Scientist: The target is a RidA family protein from Alphaproteobacteria: MIRRFPGNRTGRCGAVVHNGLVYAVATDTSSANGIEMQTRKALAELESQLAEAGSGKSGLLQATVYLRNMDDKAAMDAVWCDWIGCQDNWPQRACVGTDLAGNDLIEIVVTAAVLD

The starting minibinder is: MRFPEFLDPAVRAEIARLLAEHFDDVERVEVESNEEYRFVMATVFFSPPDGIWVNGVVWPEPGASAEDVARRLAAKVRENRAESR

Folding the sequences together gives this model.
Amino acid sequence: MIRRFPGNRTGRCGAVVHNGLVYAVATDTSSANGIEMQTRKALAELESQLAEAGSGKSGLLQATVYLRNMDDKAAMDAVWCDWIGCQDNWPQRACVGTDLAGNDLIEIVVTAAVLD
Amino acid sequence: MRFPEFLDPAVRAEIARLLAEHFDDVERVEVESNEEYRFVMATVFFSPPDGIWVNGVVWPEPGASAEDVARRLAAKVRENRAESR
């Protein structure tokens, strides 16, 4: 059974659950100034989506981080590492530079395990 | 301390030593700093039986000492370690 958790945009969900896996995407829709704050807000949204789906940062398996500007990677990494913390939470991760919509500097796509 | 002083390897080594003193079971601490974004990040490698690695990051205020940074890193590392339990 596919479970769908509402987001705030038509045509897509906040999170989807199937076969014990959570699929989620997060960004900072508030258009905060700068990569550090946008990363904090994207991670806060992600954490909320994971929790709603029965998961959390300890369930993360894989993450892809999209950055508008790869010069921002060190700042994004500092916020990420501060958030992810303990090695037991560390997912596989790729960071890729690409154009993003509007004022978005970061978008994070993850797969996680539903936690028992 | 002014931020560029945290780029000094001797200062980073002092922060690592002070940070390790906040715990009973540290095998090693690695500290790095970034001038552009003005942060100090640590990874604490805990000894067995815990055996885990934990990150913490601080954005120092003007005037922060190595001791202030180590104390704040320890608080963050302790918080992050507890979340994994």

Where do they meet?

Colleague: The binder's sheet and nearby loops cover a helical stretch of the target from Asp71 to Asp82. Its third strand also makes backbone hydrogen bonds with target Gly85 and Gln87, and its third helix sits alongside. All structures and binding effects here are computed, and would take experiments to confirm.

Scientist: The first candidate combines L7D, in the first helix, with W53S, in the third strand. What happens?

Colleague: Predicted affinity rises, making this the current lead. Binder Ser53 keeps tryptophan's backbone hydrogen bonds to target Gln87 and its contact with Trp90, and adds a hydrogen bond to Gln87. Position 7 has no steady target contact either way. The serine is the more obvious explanation, but neither substitution is isolated.

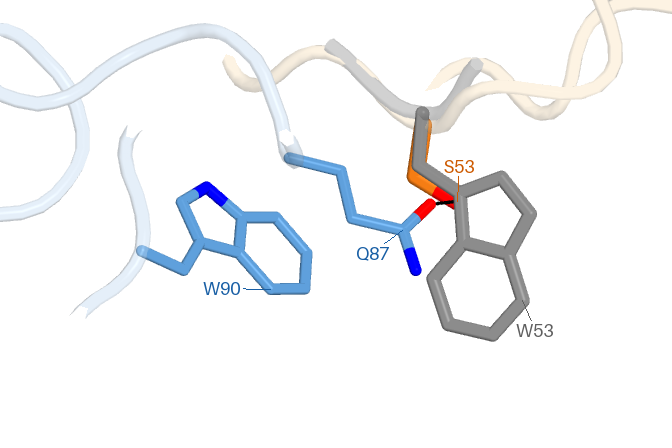
W53S beside target Gln87 and Trp90, with the old side chain gray, the new one orange and target residues blue. Only one of the repeated predictions is pictured each time, with dashes for its possible hydrogen bonds; the text goes by what most predictions agree on, which may be fewer bonds.

Scientist: What about V54G, next along that strand?

Colleague: Computed binding goes down. Binder Val54 rests against target Cys86, and glycine gives that up. Binder Tyr37 gains contacts elsewhere, but Ile52 loses Cys86 and Ser53 loses its backbone bonds to Gln87. Flexible glycine probably loosens this part of the strand.

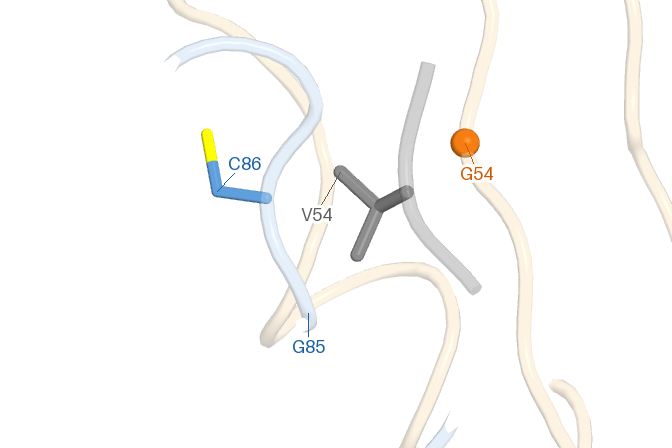
V54G with target Gly85 and Cys86.

Scientist: And K76L in the third helix, together with R85N at the binder's end?

Colleague: The pair underperforms in silico. Binder Lys76 forms a salt bridge with target Asp82, whereas leucine makes no lasting contact. Binder position 85 stays off the target. The binder's Asn80 also loses its hydrogen bond to the Asp82 backbone, and its Glu83 loses a salt bridge to target Lys57. Despite new strand contacts, the helix may sit less well, though neither substitution can be singled out.

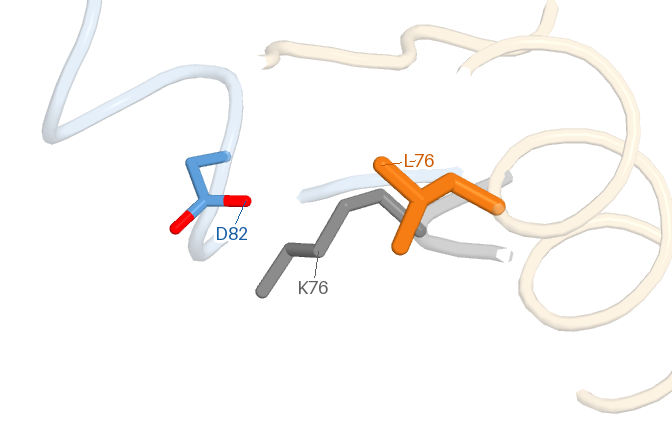
K76L with target Asp82.

Scientist: How does V57W do, in the third strand?

Colleague: The modelled interaction gets much weaker. Binder Val57 fits against target Ala78 and Asp82, and with tryptophan the binder cannot be placed reliably. A double ring is probably too bulky this close to the target helix.

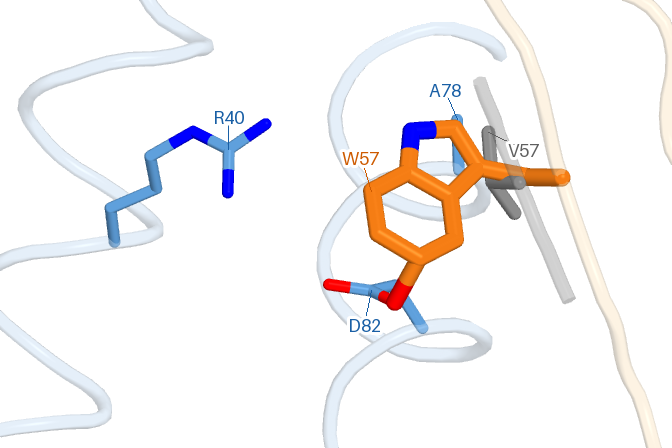
V57W with target Arg40, Ala78 and Asp82.

Scientist: What if V54Y comes with R85H?

Colleague: That is expected to hurt. Binder Tyr54 still touches target Cys86, and His85, like the arginine, has no steady partner. However, binder Ile52 loses Cys86, Trp59 loses target Arg40, and Asn80 loses its bond to target Asp82. The larger ring might shift the fit, but the two substitutions cannot be separated.

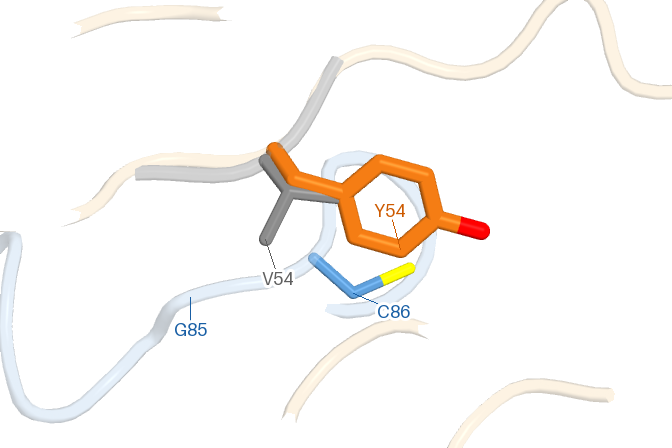
V54Y with target Gly85 and Cys86.

Scientist: What does F39E do in the second strand?

Colleague: Predicted affinity falls sharply. Binder Phe39 covers target Ala74 and Ala78, while the glutamate version finds no dependable binding position. Alanines offer a flat, nonpolar surface that suits a ring, and nothing to compensate a charge, which likely explains the loss.

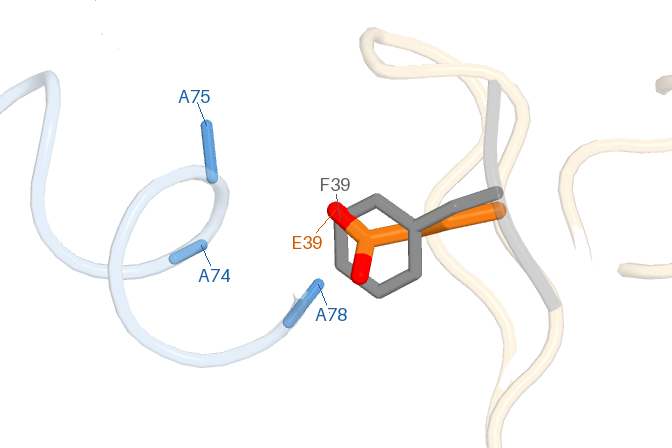
F39E with target Ala74, Ala75 and Ala78.

Scientist: And V57H?

Colleague: Computed binding drops a long way. Valine's fit against target Ala78 and Asp82 gives way to an uncertain arrangement of the complex. Histidine is smaller than tryptophan, but apparently still too large, or too polar, for this spot.

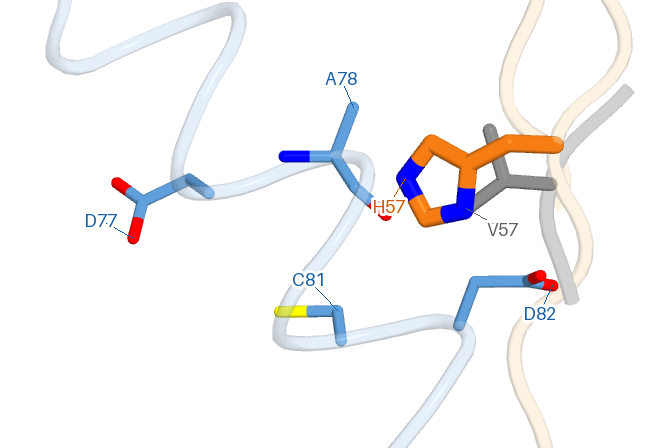
V57H with target Ala78, Cys81 and Asp82.

Scientist: How about I52A in the third strand, with S84L just past the third helix?

Colleague: Together they underperform badly in silico. Binder Ile52 and Ser84 both touch target Cys86. Ala52 only grazes it, and Leu84 instead brushes target Ser58 and Asn89. Weakening both contacts with the cysteine plausibly matters, though each substitution's share is unknown.

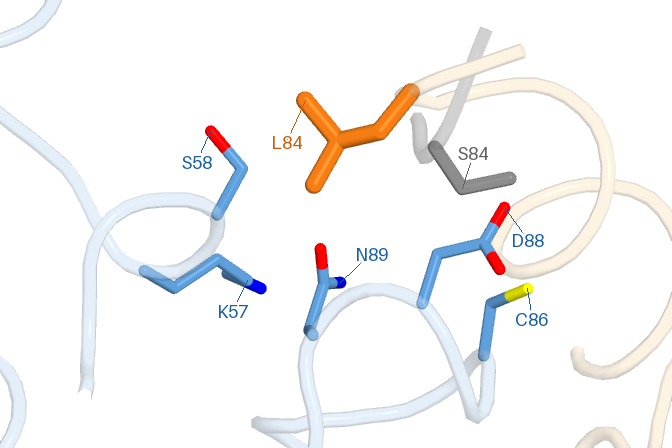
S84L with target Ser58, Cys86 and Asn89.

Scientist: Does N55D, in the third strand, change anything?

Colleague: The modelled interaction gets weaker. Binder Asp55 keeps asparagine's backbone hydrogen bond with target Gly85 and its contact with Cys81, but no longer nestles against the glycine. The shapes are similar, so the likely cost is a negative charge in a snug spot on an already acidic surface.

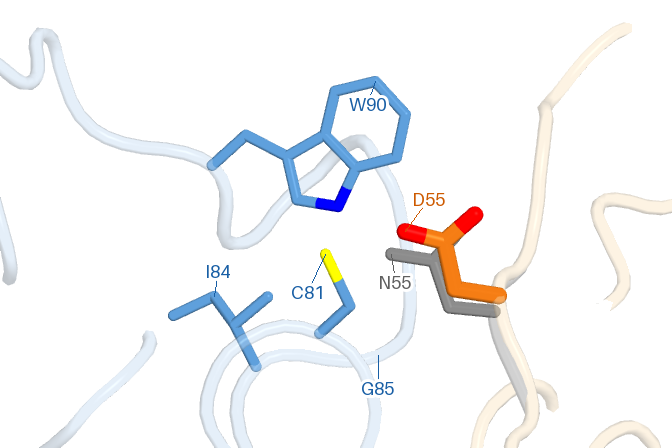
N55D with target Cys81, Gly85 and Trp90.

Scientist: What about reversing a charge with K76E?

Colleague: Predicted affinity falls. The salt bridge from binder Lys76 to target Asp82 is replaced by neighbouring negative charges, which presumably repel. Binder Asn55 and Val57 gain contacts, but Asn80 again loses its bond to the Asp82 backbone.

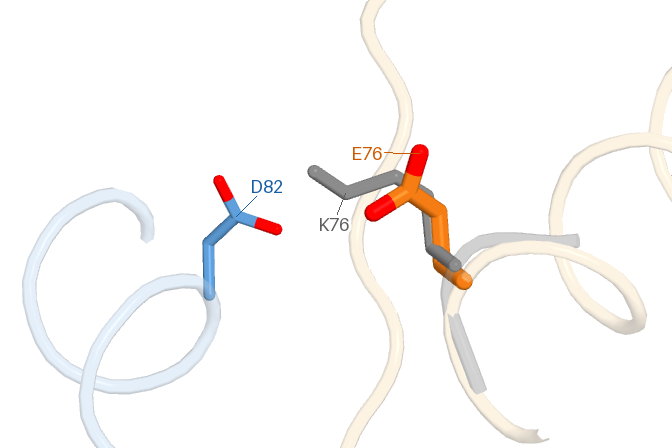
K76E with target Asp82.

Scientist: And W59I, in the loop after the third strand?

Colleague: It is expected to hurt a great deal. Binder Trp59 hydrogen-bonds to target Glu36 and lies across Arg40, Ala78, Val79 and Asp82. With isoleucine, no trustworthy complex emerges. Being hydrophobic seems insufficient here, since isoleucine lacks the ring's breadth and its hydrogen-bond donor.

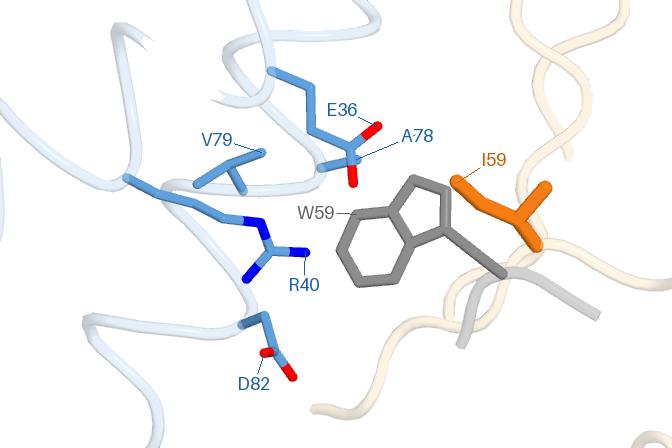
W59I with target Glu36, Arg40, Ala78, Val79 and Asp82.

Scientist: What comes of M41P, in the second strand?

Colleague: Computed binding goes down. Binder Met41 reaches target Cys81, and proline does not. Contacts also rearrange: binder Arg38 gains a salt bridge to target Glu36, but binder Tyr37 loses target Asp72 and Ala75. Proline lacks the backbone NH that sheets use, so it may distort the strand too.

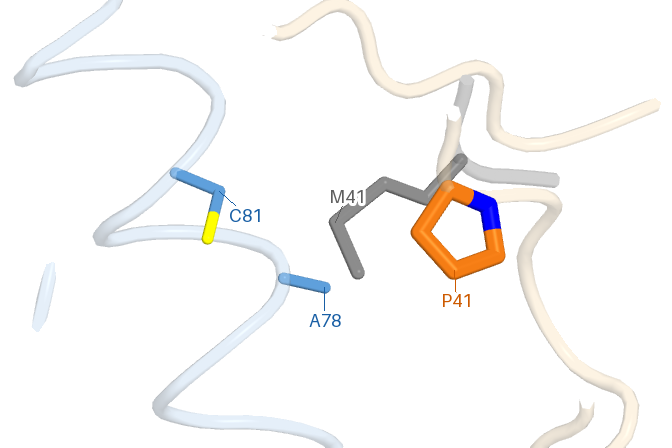
M41P with target Ala78 and Cys81.

Scientist: How does I52R fare?

Colleague: It outperforms the current lead in silico and takes its place. Binder Arg52 keeps isoleucine's contact with target Cys86 and adds a salt bridge to Asp88. Its long hydrocarbon stem can do the packing while its charged tip meets the acid. That seems to outweigh binder Ser53 losing its extra hydrogen bond to target Gln87.

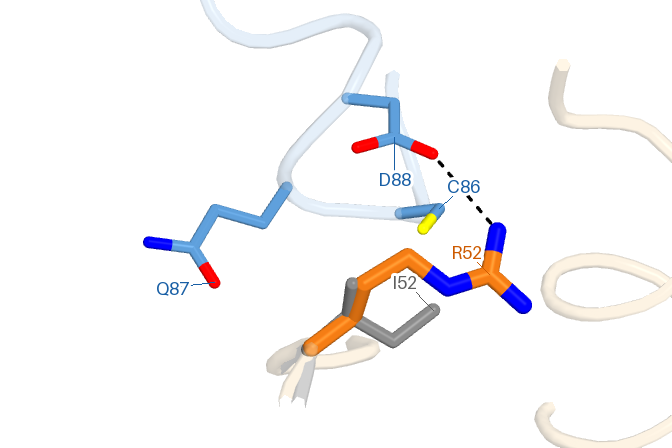
I52R with target Cys86, Gln87 and Asp88.

Scientist: And N80Q, in the third helix?

Colleague: Predicted affinity is essentially unchanged, so the current lead stays. Like asparagine, binder Gln80 hydrogen-bonds to the target's Asp82 backbone and touches Gly85. Either amide appears adequate, and a new contact between binder Val57 and target Cys81 brings no clear benefit.

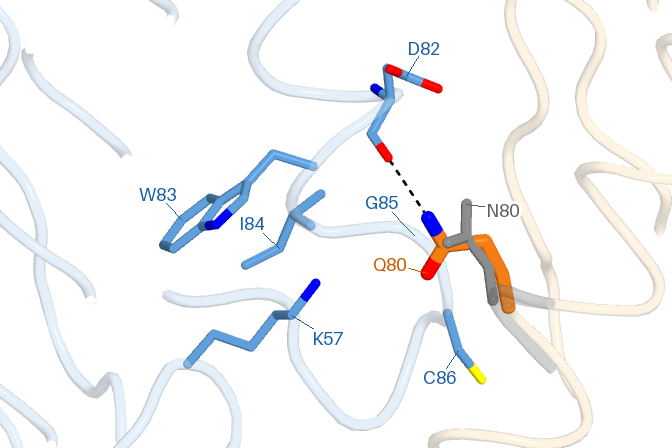
N80Q with target Asp82, Gly85 and Cys86.

Scientist: What does V57H do now that the binder has Arg52?

Colleague: Again the modelled interaction gets far weaker. Valine sits against target Ala78 and Asp82, while histidine leaves the binder's placement unresolved. The added salt bridge evidently cannot make up for it.

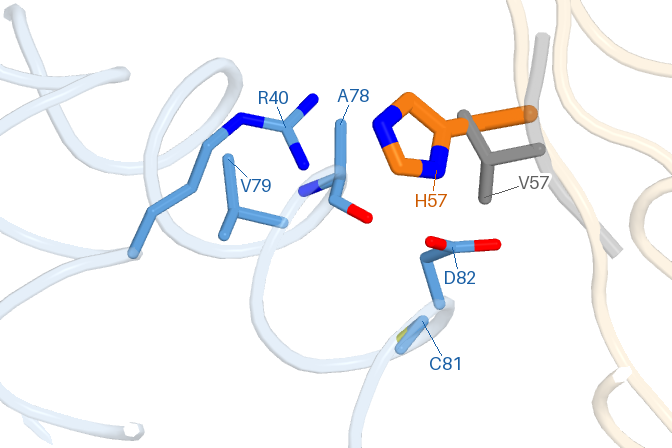
V57H with target Ala78, Val79, Cys81 and Asp82.

Scientist: What about S53L?

Colleague: Computed binding goes up, and this candidate becomes the current lead. Binder Leu53 has the same partners as serine, with backbone bonds to target Gln87 and packing against Gln87 and Trp90. The contacts alone don't explain the gain, although leucine may cover the tryptophan's nonpolar ring better.

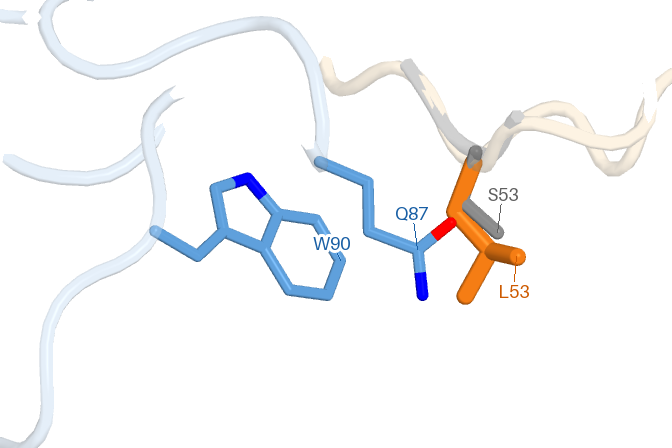
S53L with target Gln87 and Trp90.

Scientist: And shortening an acid in the third helix, with E83D?

Colleague: Computed binding holds about level, and the current lead is kept. Binder Glu83 pairs with target Lys57 but also lies near the negative Glu47. Aspartate engages neither, so losing an attraction and a repulsion may cancel out.

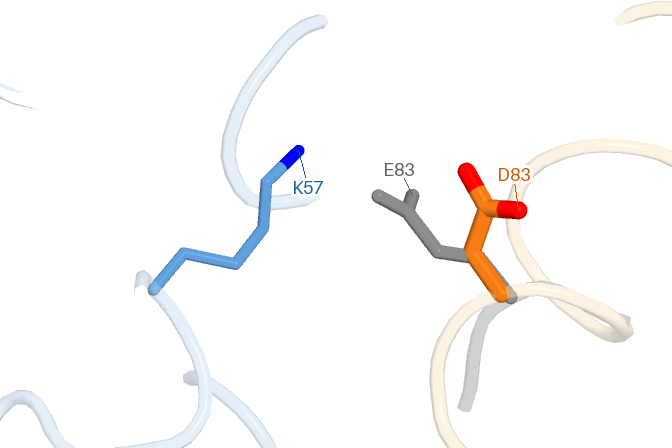
E83D with target Lys57.

Scientist: How does L53F compare?

Colleague: Predicted affinity falls. Binder Phe53 retains leucine's contacts with target Gln87 and Trp90, but a backbone hydrogen bond that binder Val57 makes to target Asp82 in the current lead disappears. The rigid ring may nudge the strand, which would fit the earlier gain when a pair of substitutions removed tryptophan here.

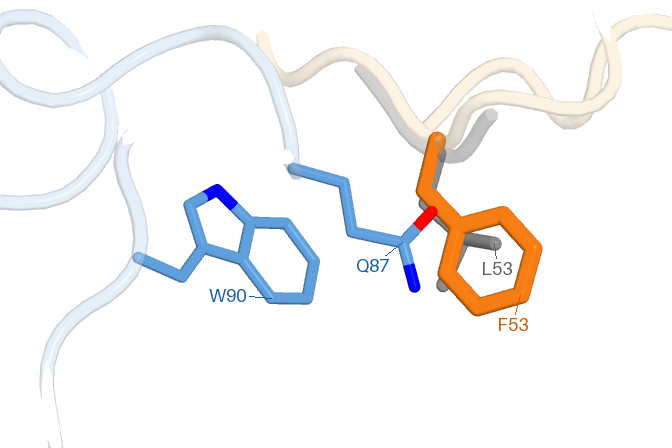
L53F with target Gln87 and Trp90.

Scientist: What happens with K76G?

Colleague: The modelled interaction stays about as strong, and the current lead stands. Glycine gives up the binder's salt bridge to target Asp82, and binder Val57 loses its backbone bond to that residue. So the bridge looks dispensable in this background, and losing that backbone bond need not be costly. The earlier leucine and glutamate candidates may have suffered more from what they introduced. Both lost the binder's Asn80 hydrogen bond, which survives here.

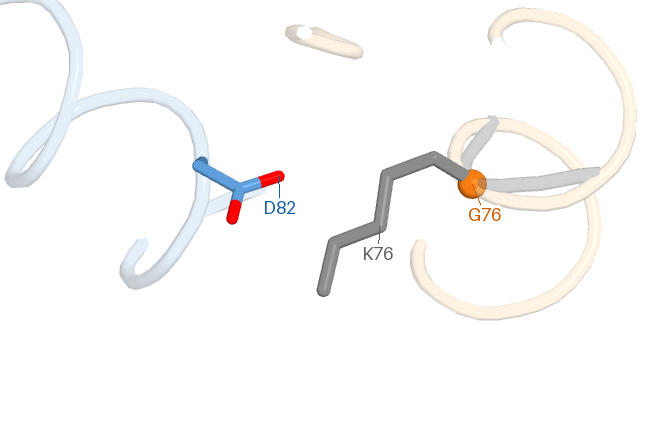
K76G with target Asp82.

Scientist: Which design comes out best overall?

Colleague: The one carrying L7D, I52R and W53L, that leucine arriving by way of serine. Its predicted binding is far better than the starting design's, and its interface is modelled with confidence: MRFPEFDDPAVRAEIARLLAEHFDDVERVEVESNEEYRFVMATVFFSPPDGRLVNGVVWPEPGASAEDVARRLAAKVRENRAESR

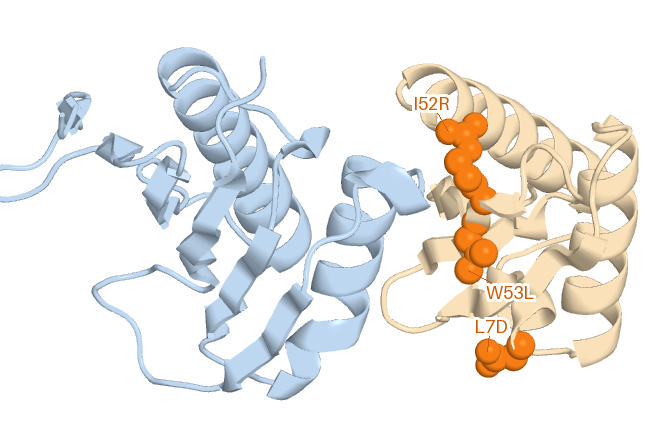
The final complex, with the target pale blue, the binder pale orange and side chains that differ from the start as orange spheres.

Scientist: So what does this target want from a binder?

Colleague: The predictions favor nonpolar cover for the helix around target Ala78, supplied by the binder's aromatic Phe39, compact Val57 and broad Trp59, with Met41 reaching target Cys81. Along the binder's third strand, they favor backbone pairing with target Gly85 and Gln87, a neutral amide at 55, valine at 54, a medium aliphatic side chain at 53 beside target Trp90, and arginine at 52 to span target Cys86 and Asp88.

The binder's third helix is more forgiving. Either amide serves at 80, and the salt bridges from 76 and 83 can each go with little predicted cost. The predictions argue against acids at binder positions 39, 55 and 76, rings at 57, phenylalanine at 53, isoleucine at 59, glycine at 54 or proline at 41, and against thinning the contacts around target Cys86.